Researcher: The target is the YtzH-like protein from Salipaludibacillus, possibly just one domain of it.

Target sequence: MVSYQILEQLQSLVKQLKEKEEGTKDEINKIEGIIKSLKEEPLNENFSGTIQEIDAFIETAKESKETNELIKYHKLNLSRWTEELSLLIDGGGKVTFDYEQRKGREI

Starting minibinder: SSELLEAIKEIFERSKEEGLSEEELKNAFREAFKEFGEPFDAELYQELLEAAWEVFMGPEYRREYAVMQKAMWKYYEEVN

The two are predicted to dock like this:
């Protein structure tokens, strides 16, 4: 069973990247470590999509020459992941439940 | 241009249906940008990312979206 504390830690880090529009190597490495831990556990299917996208983003960030531009240009995605993580933490894994509502938040 | 935007949206739809690899996506982006000759700047990158969100809407396309965003950023960096 996935710990709420590790999900809350992940959300806090993703939110910090979004708000600052930048990220240190240490912050990126912390997110990567959490993602690796989450991927090694038998995850509820409701977590997999959000985790897959954050994982791809962090992998991209570690390979990027311009990590802060990547973070800045992906601010809407970071915001969406923060909201999805809140749904996971509060709702017990119904992340995909509100896709129609998310369309309006892109503005 | 709207023509390039439509061409890229078609690449997104193809990826959604076929599950294109990162390299296939980069090659498709490269061909589209070559065809229309437009610069790939930050404003266009963000516009395409918003368009991708609309195309890949739905829980069943999260993996394909993840691969696409990696490929698009890597291509953006390659040409800038």
């Amino acid at each position: 069973m996935v710990s709420y504390q590790i999900l809350e830690q992940l959300q806090s880090l993703v939110k910090q990247l979004k708000e600052k529009e930048e990220g240190t190597k240490d912050e990126i490495n912390k997110i990567e470590g959490i993602i690796k831990s989450l991927k090694e556990e038998p995850l509820n299917e409701n977590f997999s999509g959000t985790i897959q996208e954050i994982d791809a983003f962090i992998e991209t960030a570690k390979e990027s020459k311009e990590t802060n531009e990547l973070i800045k240009y992906h601010k809407l995605n970071l915001s969406r992941w923060t909201e999805e993580l809140s749904l996971l933490i509060d709702g017990g894994g119904k992340v995909t439940f509100d896709y129609e509502q998310r369309k309006g938040r892109e503005i | 241009s709207s023509e390039l935007l439509e061409a890229i949206k078609e690449i997104f739809e193809r990826s959604k249906e076929e599950g294109l690899s990162e390299e296939e996506l980069k090659n498709a982006f490269r061909e589209a940008f070559k065809e229309f000759g437009e610069p790939f700047d930050a404003e266009l990158y963000q516009e395409l990312l918003e368009a991708a969100w609309e195309v890949f809407m739905g829980p069943e396309y999260r993996r394909e979206y993840a691969v696409m965003q990696k490929a698009m950023w890597k291509y953006y960096e390659e040409v800038n």

All structures and changes in binding here are computational predictions, not measurements.

What happens if the binder swaps E to Q at position 50 and E to L at position 77?

Modeller: Predicted binding is much weaker. Binder E77, on helix 4, hydrogen-bonds to target S64 and the backbone of K65 and E66. Leucine's side chain cannot do that and merely rests against E66. On helix 3, binder Q50 loses the glutamate's contact with target L76. Either swap could contribute, and the starting design remains the template.

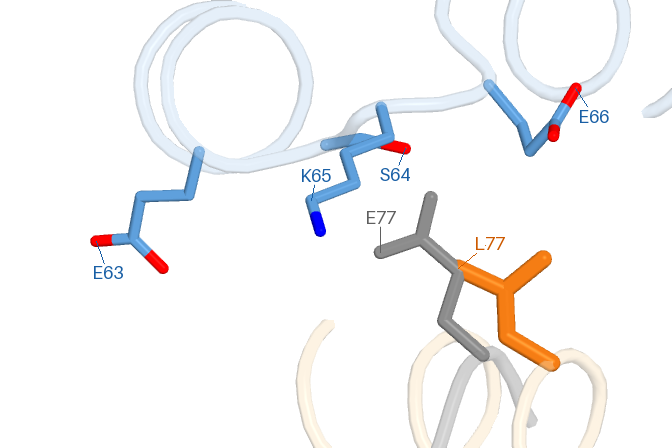
E to L at binder position 77 beside target E63, S64, K65 and E66, with the old side chain gray, the new one orange and target residues blue. Only one of the repeated predictions is pictured each time, with dashes for its possible hydrogen bonds; a bond that most other predictions lack is treated as absent in the text.

Researcher: What about Y to A at position 65 with E to S at position 77?

Modeller: That design comes out far behind in the prediction. Binder Y65, on helix 4, lies against target E53 and hydrogen-bonds to N77, whereas alanine only grazes E53. Binder S77 is polar but apparently too short to hold the target's loop. With both losses together, their shares are unclear.

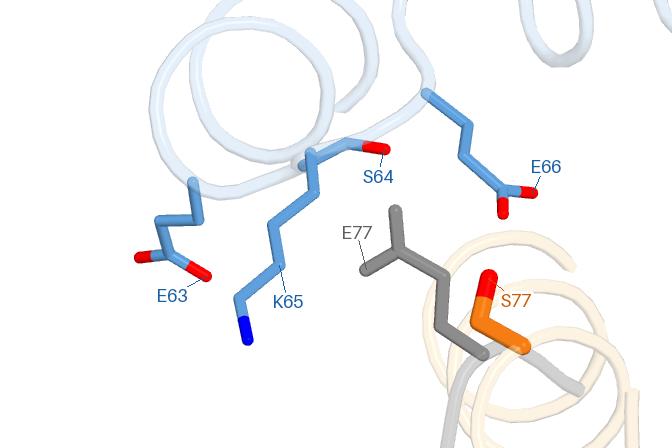
E to S at binder position 77, near target S64, K65 and E66.

Researcher: And Q to N at position 69 with K to R at position 74?

Modeller: The calculation favors this pair, and it becomes the template. Both sit on helix 4. The shorter binder N69 keeps a hydrogen bond to target H74 and trades the one to T60 for one to N77. Binder R74 preserves the lysine's salt bridge with target E63. Neither swap can take the credit alone.

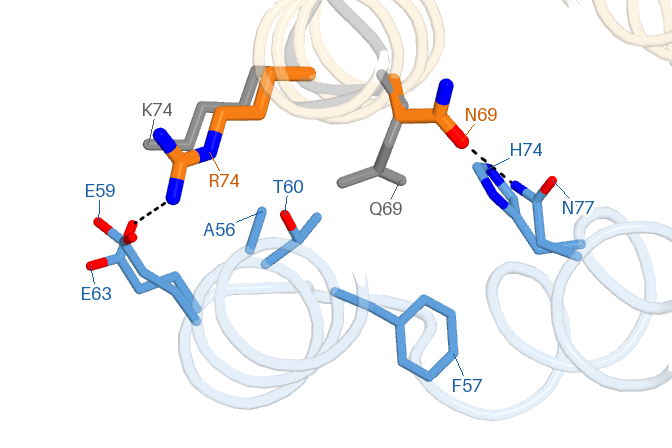
Q to N at binder position 69 and K to R at 74, with target T60, E63, H74 and N77.

Researcher: How does R to E at position 62 with Y to K at position 76 fare?

Modeller: It is far less likely to bind, by the model. Binder R62, on helix 4, forms salt bridges with target E53 and E84. Glutamate loses them, and the binder shifts position, plausibly repelled by those acids. Binder K76 gains salt bridges with target E66 and E69, but the pair is still rejected.

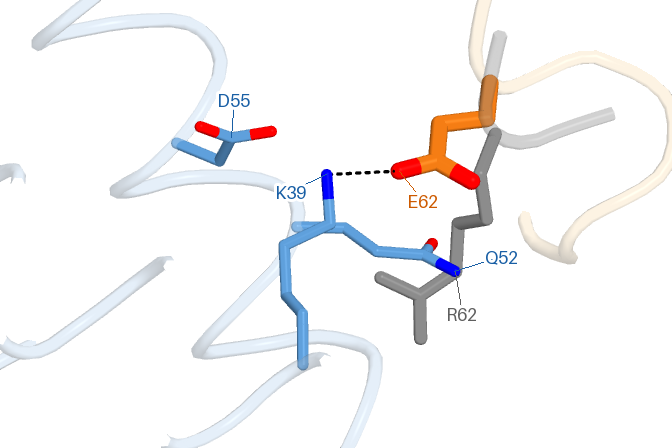
R to E at binder position 62 near target K39, Q52 and D55, with the old binder laid onto the new pose.

Researcher: What does Y to R at position 76 do alone?

Modeller: Predicted binding is about the same, so the template stays. Near the end of helix 4, arginine leans on target Y73 and hydrogen-bonds to it, as tyrosine does. An aromatic ring seems unnecessary here.

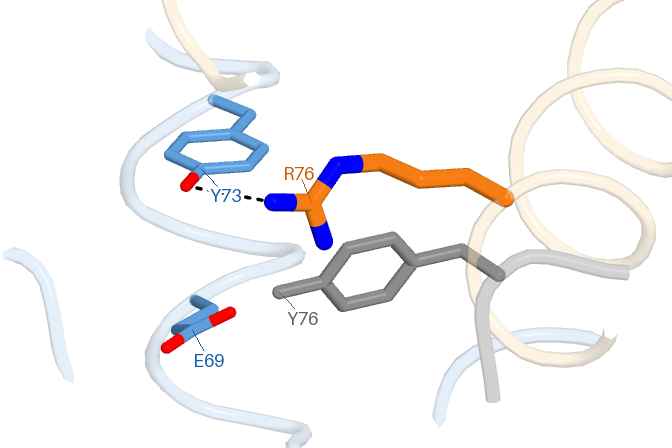
Y to R at binder position 76, beside target E69 and Y73.

Researcher: And E to L at position 77 by itself?

Modeller: The calculation heavily disfavors it, and finds no reliable placement for the binder. This isolates the glutamate's importance. Its carboxylate can accept hydrogen bonds from target S64 and the adjoining loop backbone, which probably anchors this end of the helix.

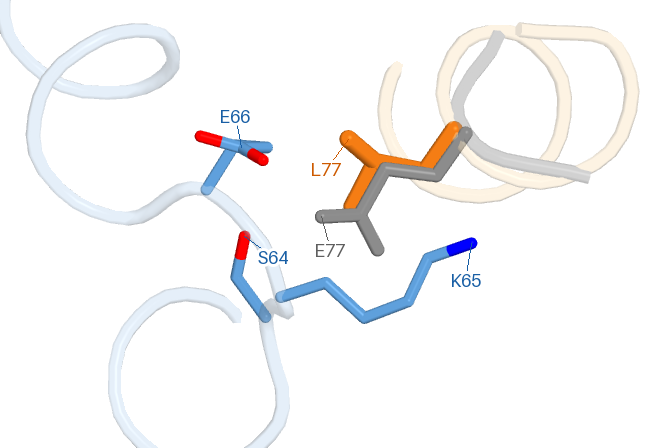
E to L at binder position 77, laid onto the earlier pose beside target S64, K65 and E66.

Researcher: What about Y to L at position 45?

Modeller: The design comes out behind in the prediction. Binder Y45, on helix 3, touches target Y73 and H74 and hydrogen-bonds to the histidine. Leucine keeps only Y73, and binder A42 and Q46 lose their hold on that ring. The tyrosine's reach and hydroxyl both seem useful, so it stays.

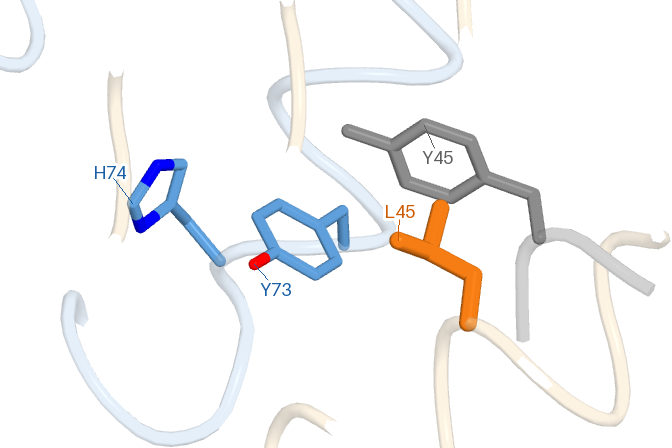
Y to L at binder position 45, next to target Y73 and H74.

Researcher: How about E to F at position 77?

Modeller: Binding is predicted to be much weaker, with no trustworthy pose. Like leucine, phenylalanine cannot replace the glutamate's hydrogen bonds to the target's loop. Hydrophobic bulk appears to be no substitute.

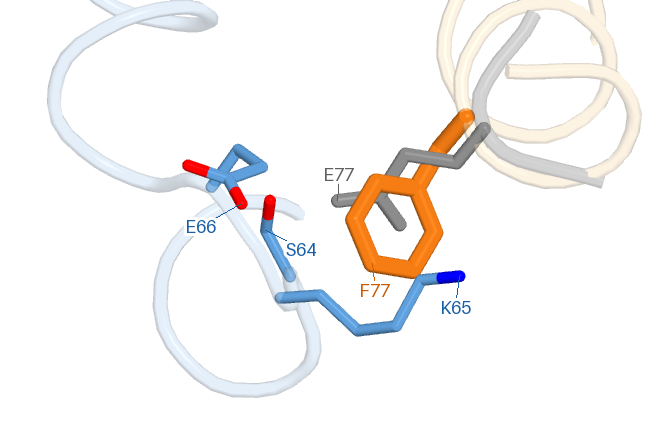
E to F at binder position 77, laid onto the earlier pose beside target S64, K65 and E66.

Researcher: Suppose the swaps are F to L at position 29 and N to Q at position 69?

Modeller: The prediction is level with the template, which is kept. Binder position 29, on helix 2, has no lasting target contact either way. Binder Q69 retains the hydrogen bonds to target H74 and N77 and reaches W81 and the backbone of E53. Meanwhile, binder Q46 and Y76 lose hydrogen bonds to target Y73, perhaps offsetting that.

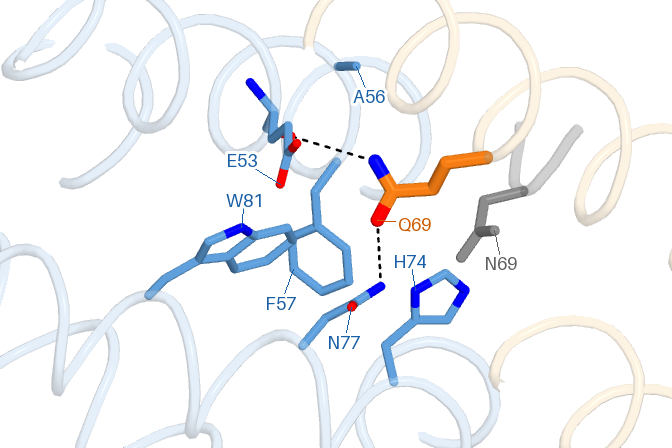
N to Q at binder position 69, among target E53, H74, N77 and W81.

Researcher: And N to Q at position 69 with E to L at position 77?

Modeller: This design is less likely to bind, by the model. Binder Q69 again reaches target W81, but L77 gives up the loop hydrogen bonds, and binder W73 loses its own to target S64. Leucine is the likely cause, given its effect alone. The contacts don't settle why the setback is smaller here.

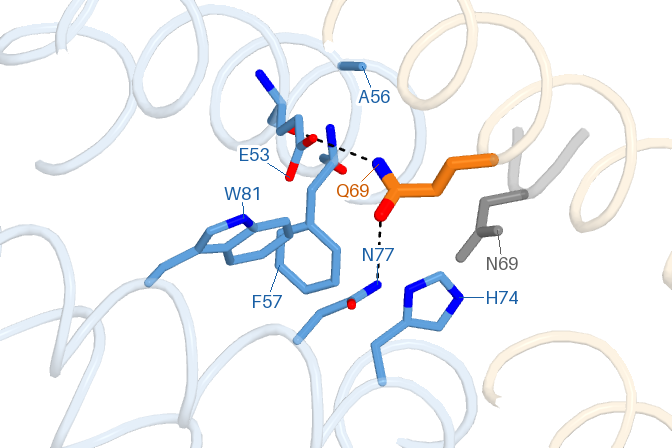
N to Q at binder position 69, with target E53, H74, N77 and W81.

Researcher: What happens with N to M at position 69?

Modeller: Predicted binding is stronger, and this is the new template. The asparagine's hydrogen bonds to target H74 and N77 disappear, while methionine nestles against A56, F57, H74 and W81. That largely nonpolar, aromatic pocket probably suits a long, flexible, greasy side chain better than either amide. Binder R74 also adds a salt bridge with target E59, though that appears in designs with no gain too.

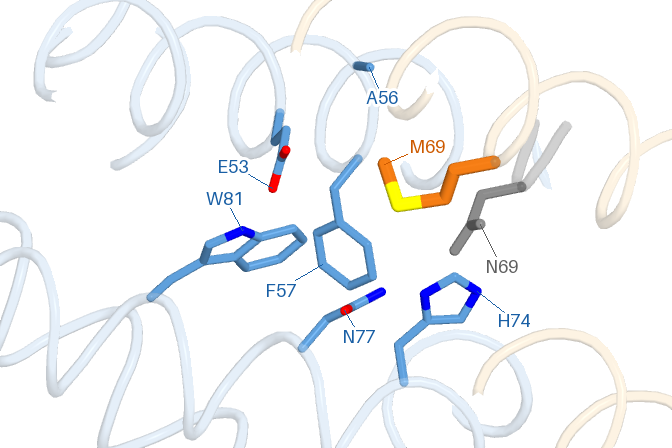
N to M at binder position 69, among target A56, F57, H74 and W81.

Researcher: What about Q to V at position 46?

Modeller: The calculation finds little difference, and the swap is not kept. From helix 3, either side chain rests on target Y73, so a small nonpolar one seems adequate.

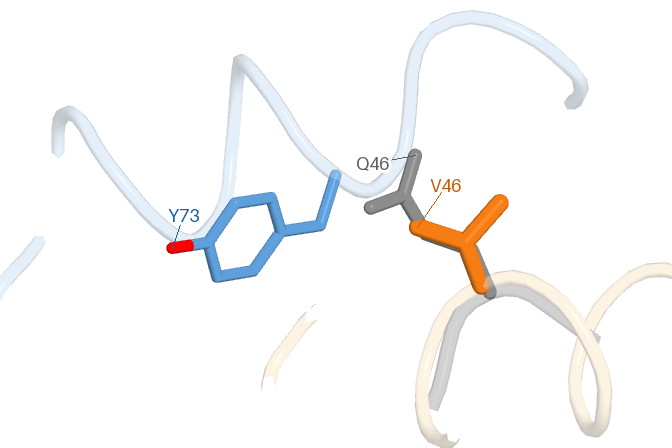
Q to V at binder position 46, beside target Y73.

Researcher: How does Y to R at position 76 fare on this template?

Modeller: It ties in the prediction, leaving the template unchanged. Arginine keeps contact with target Y73, hydrogen-bonds to it and forms a salt bridge with E66. However, binder E77 now lies close to that same acidic residue, and the repulsion may cancel any benefit.

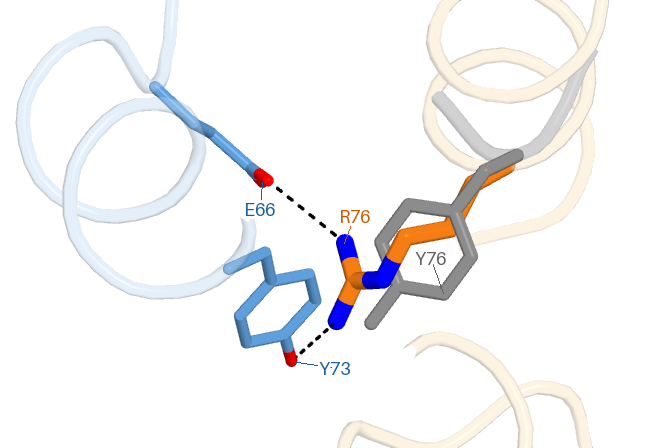
Y to R at binder position 76, with target E66 and Y73.

Researcher: And Q to T at position 46 with Y to H at position 76?

Modeller: The pair is about as likely to bind, by the model, and is not adopted. Binder T46 loses steady contact with target Y73, while binder H76 sits against that ring much as tyrosine does. Both positions look tolerant.

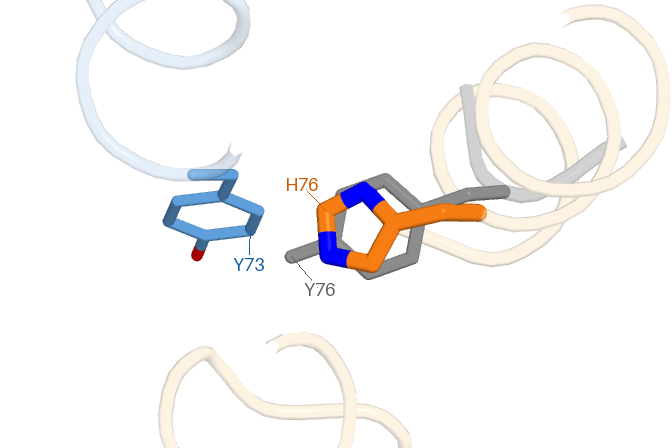
Y to H at binder position 76, beside target Y73.

Researcher: What does M to N at position 57 do?

Modeller: Predicted binding hardly moves, so methionine stays. Binder M57, in the loop between helices 3 and 4, touches Y99 and K103 near the target's C-terminus. Asparagine holds neither, suggesting those contacts contribute little.

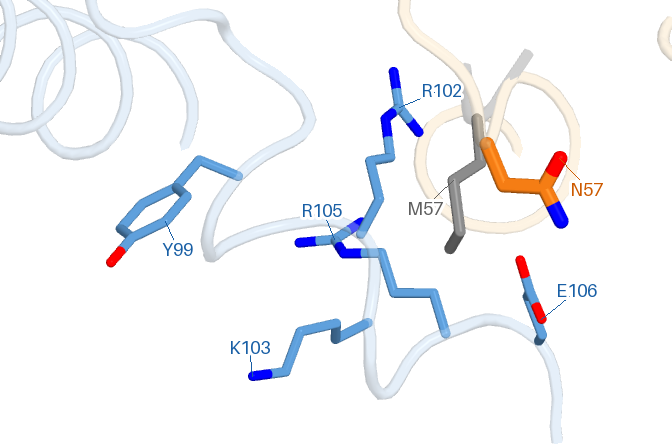
M to N at binder position 57, near target Y99, R102 and K103.

Researcher: How about W to V at position 53?

Modeller: It comes out ahead in the prediction and becomes the template. Binder W53, on helix 3, touches target R80, Y99 and R102, while valine keeps only R80. Binder L49 now reaches target L76, and binder Q46 and Y76 regain hydrogen bonds to target Y73. Removing bulk may let the helix settle better, although the contacts don't establish that.

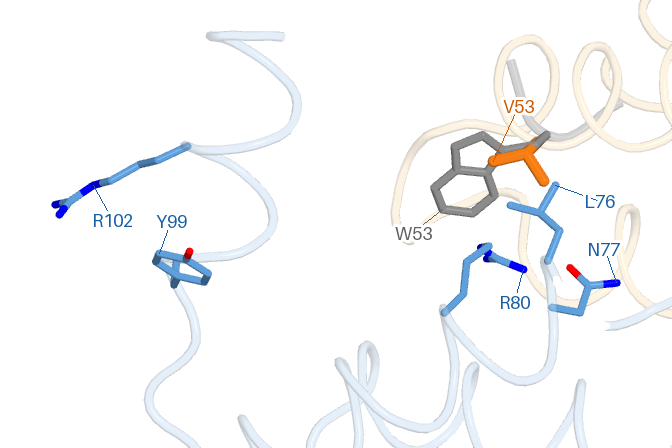
W to V at binder position 53, with target L76, R80, Y99 and R102.

Researcher: With that in place, what does Q to V at position 46 do?

Modeller: The calculation has no real preference, so glutamine remains. Its hydrogen bond to the backbone of target Y73 gives way to simple nonpolar contact with that residue, apparently an even trade.

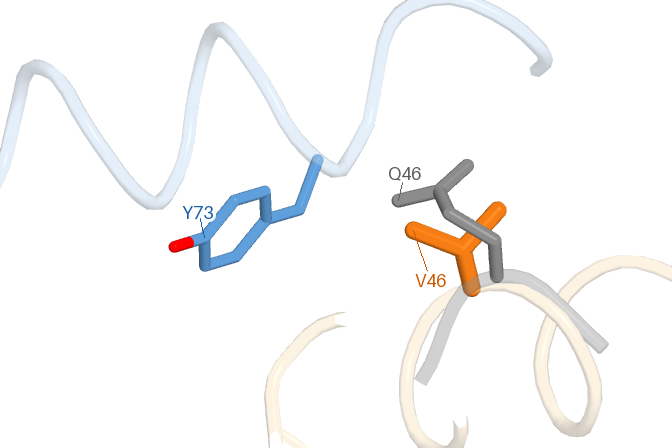
Q to V at binder position 46, next to target Y73.

Researcher: And E to Q at position 50 alone?

Modeller: Predicted binding is essentially unchanged, and the template stands. Glutamine makes firmer contact with target L76 than glutamate, while binder L49 loses its contact there. The charge seems dispensable, which points to position 77 as the main problem in the first design.

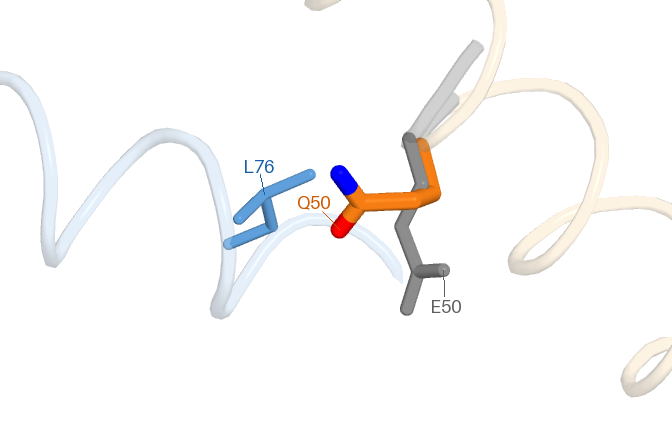
E to Q at binder position 50, beside target L76.

Researcher: Which design is best overall?

Modeller: The one carrying W to V at position 53, Q to M at position 69 and K to R at position 74. It comes out far ahead of the start in the prediction, with a confidently modelled interface.

Its sequence: SSELLEAIKEIFERSKEEGLSEEELKNAFREAFKEFGEPFDAELYQELLEAAVEVFMGPEYRREYAVMMKAMWRYYEEVN

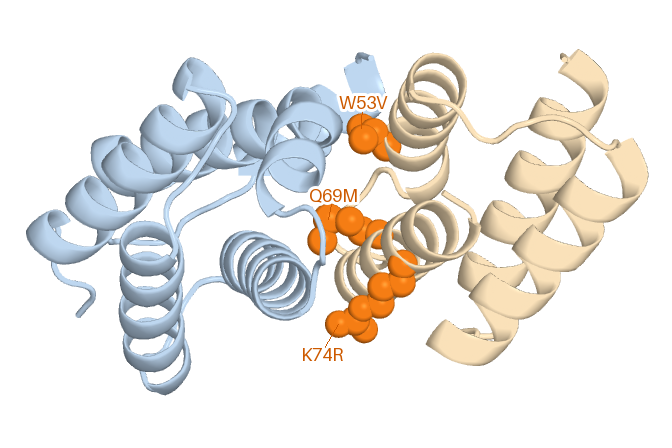
The whole final complex, with the target pale blue, the binder pale orange and side chains that differ from the start as orange spheres.

Researcher: What does this target want from a binder?

Modeller: The predictions favor nonpolar packing flanked by well-placed polar groups, mostly from helix 4. Binder position 77 wants glutamate to hydrogen-bond with the target's S64 to E66 loop, and position 69 favors methionine against target A56, F57, H74 and W81. On helix 3, tyrosine at 45 serves target Y73 and H74, and valine beats tryptophan at 53.

The favored design also points positive charges at target acids: binder R62 at E53 and E84, and binder K70 and R74 at E59, with R74 also reaching E63. Binder Y65 meets target E53 and N77, and binder W73 lies against target T60, L70 and Y73. None of these is swapped alone, so their individual worth is less certain.

Binder positions 46, 50, 57 and 76 tolerate the substitutions seen in the tied designs. The predictions argue against leucine or phenylalanine at 77 and leucine at 45 and, on evidence from paired swaps only, against serine at 77, alanine at 65 and a negative charge at 62.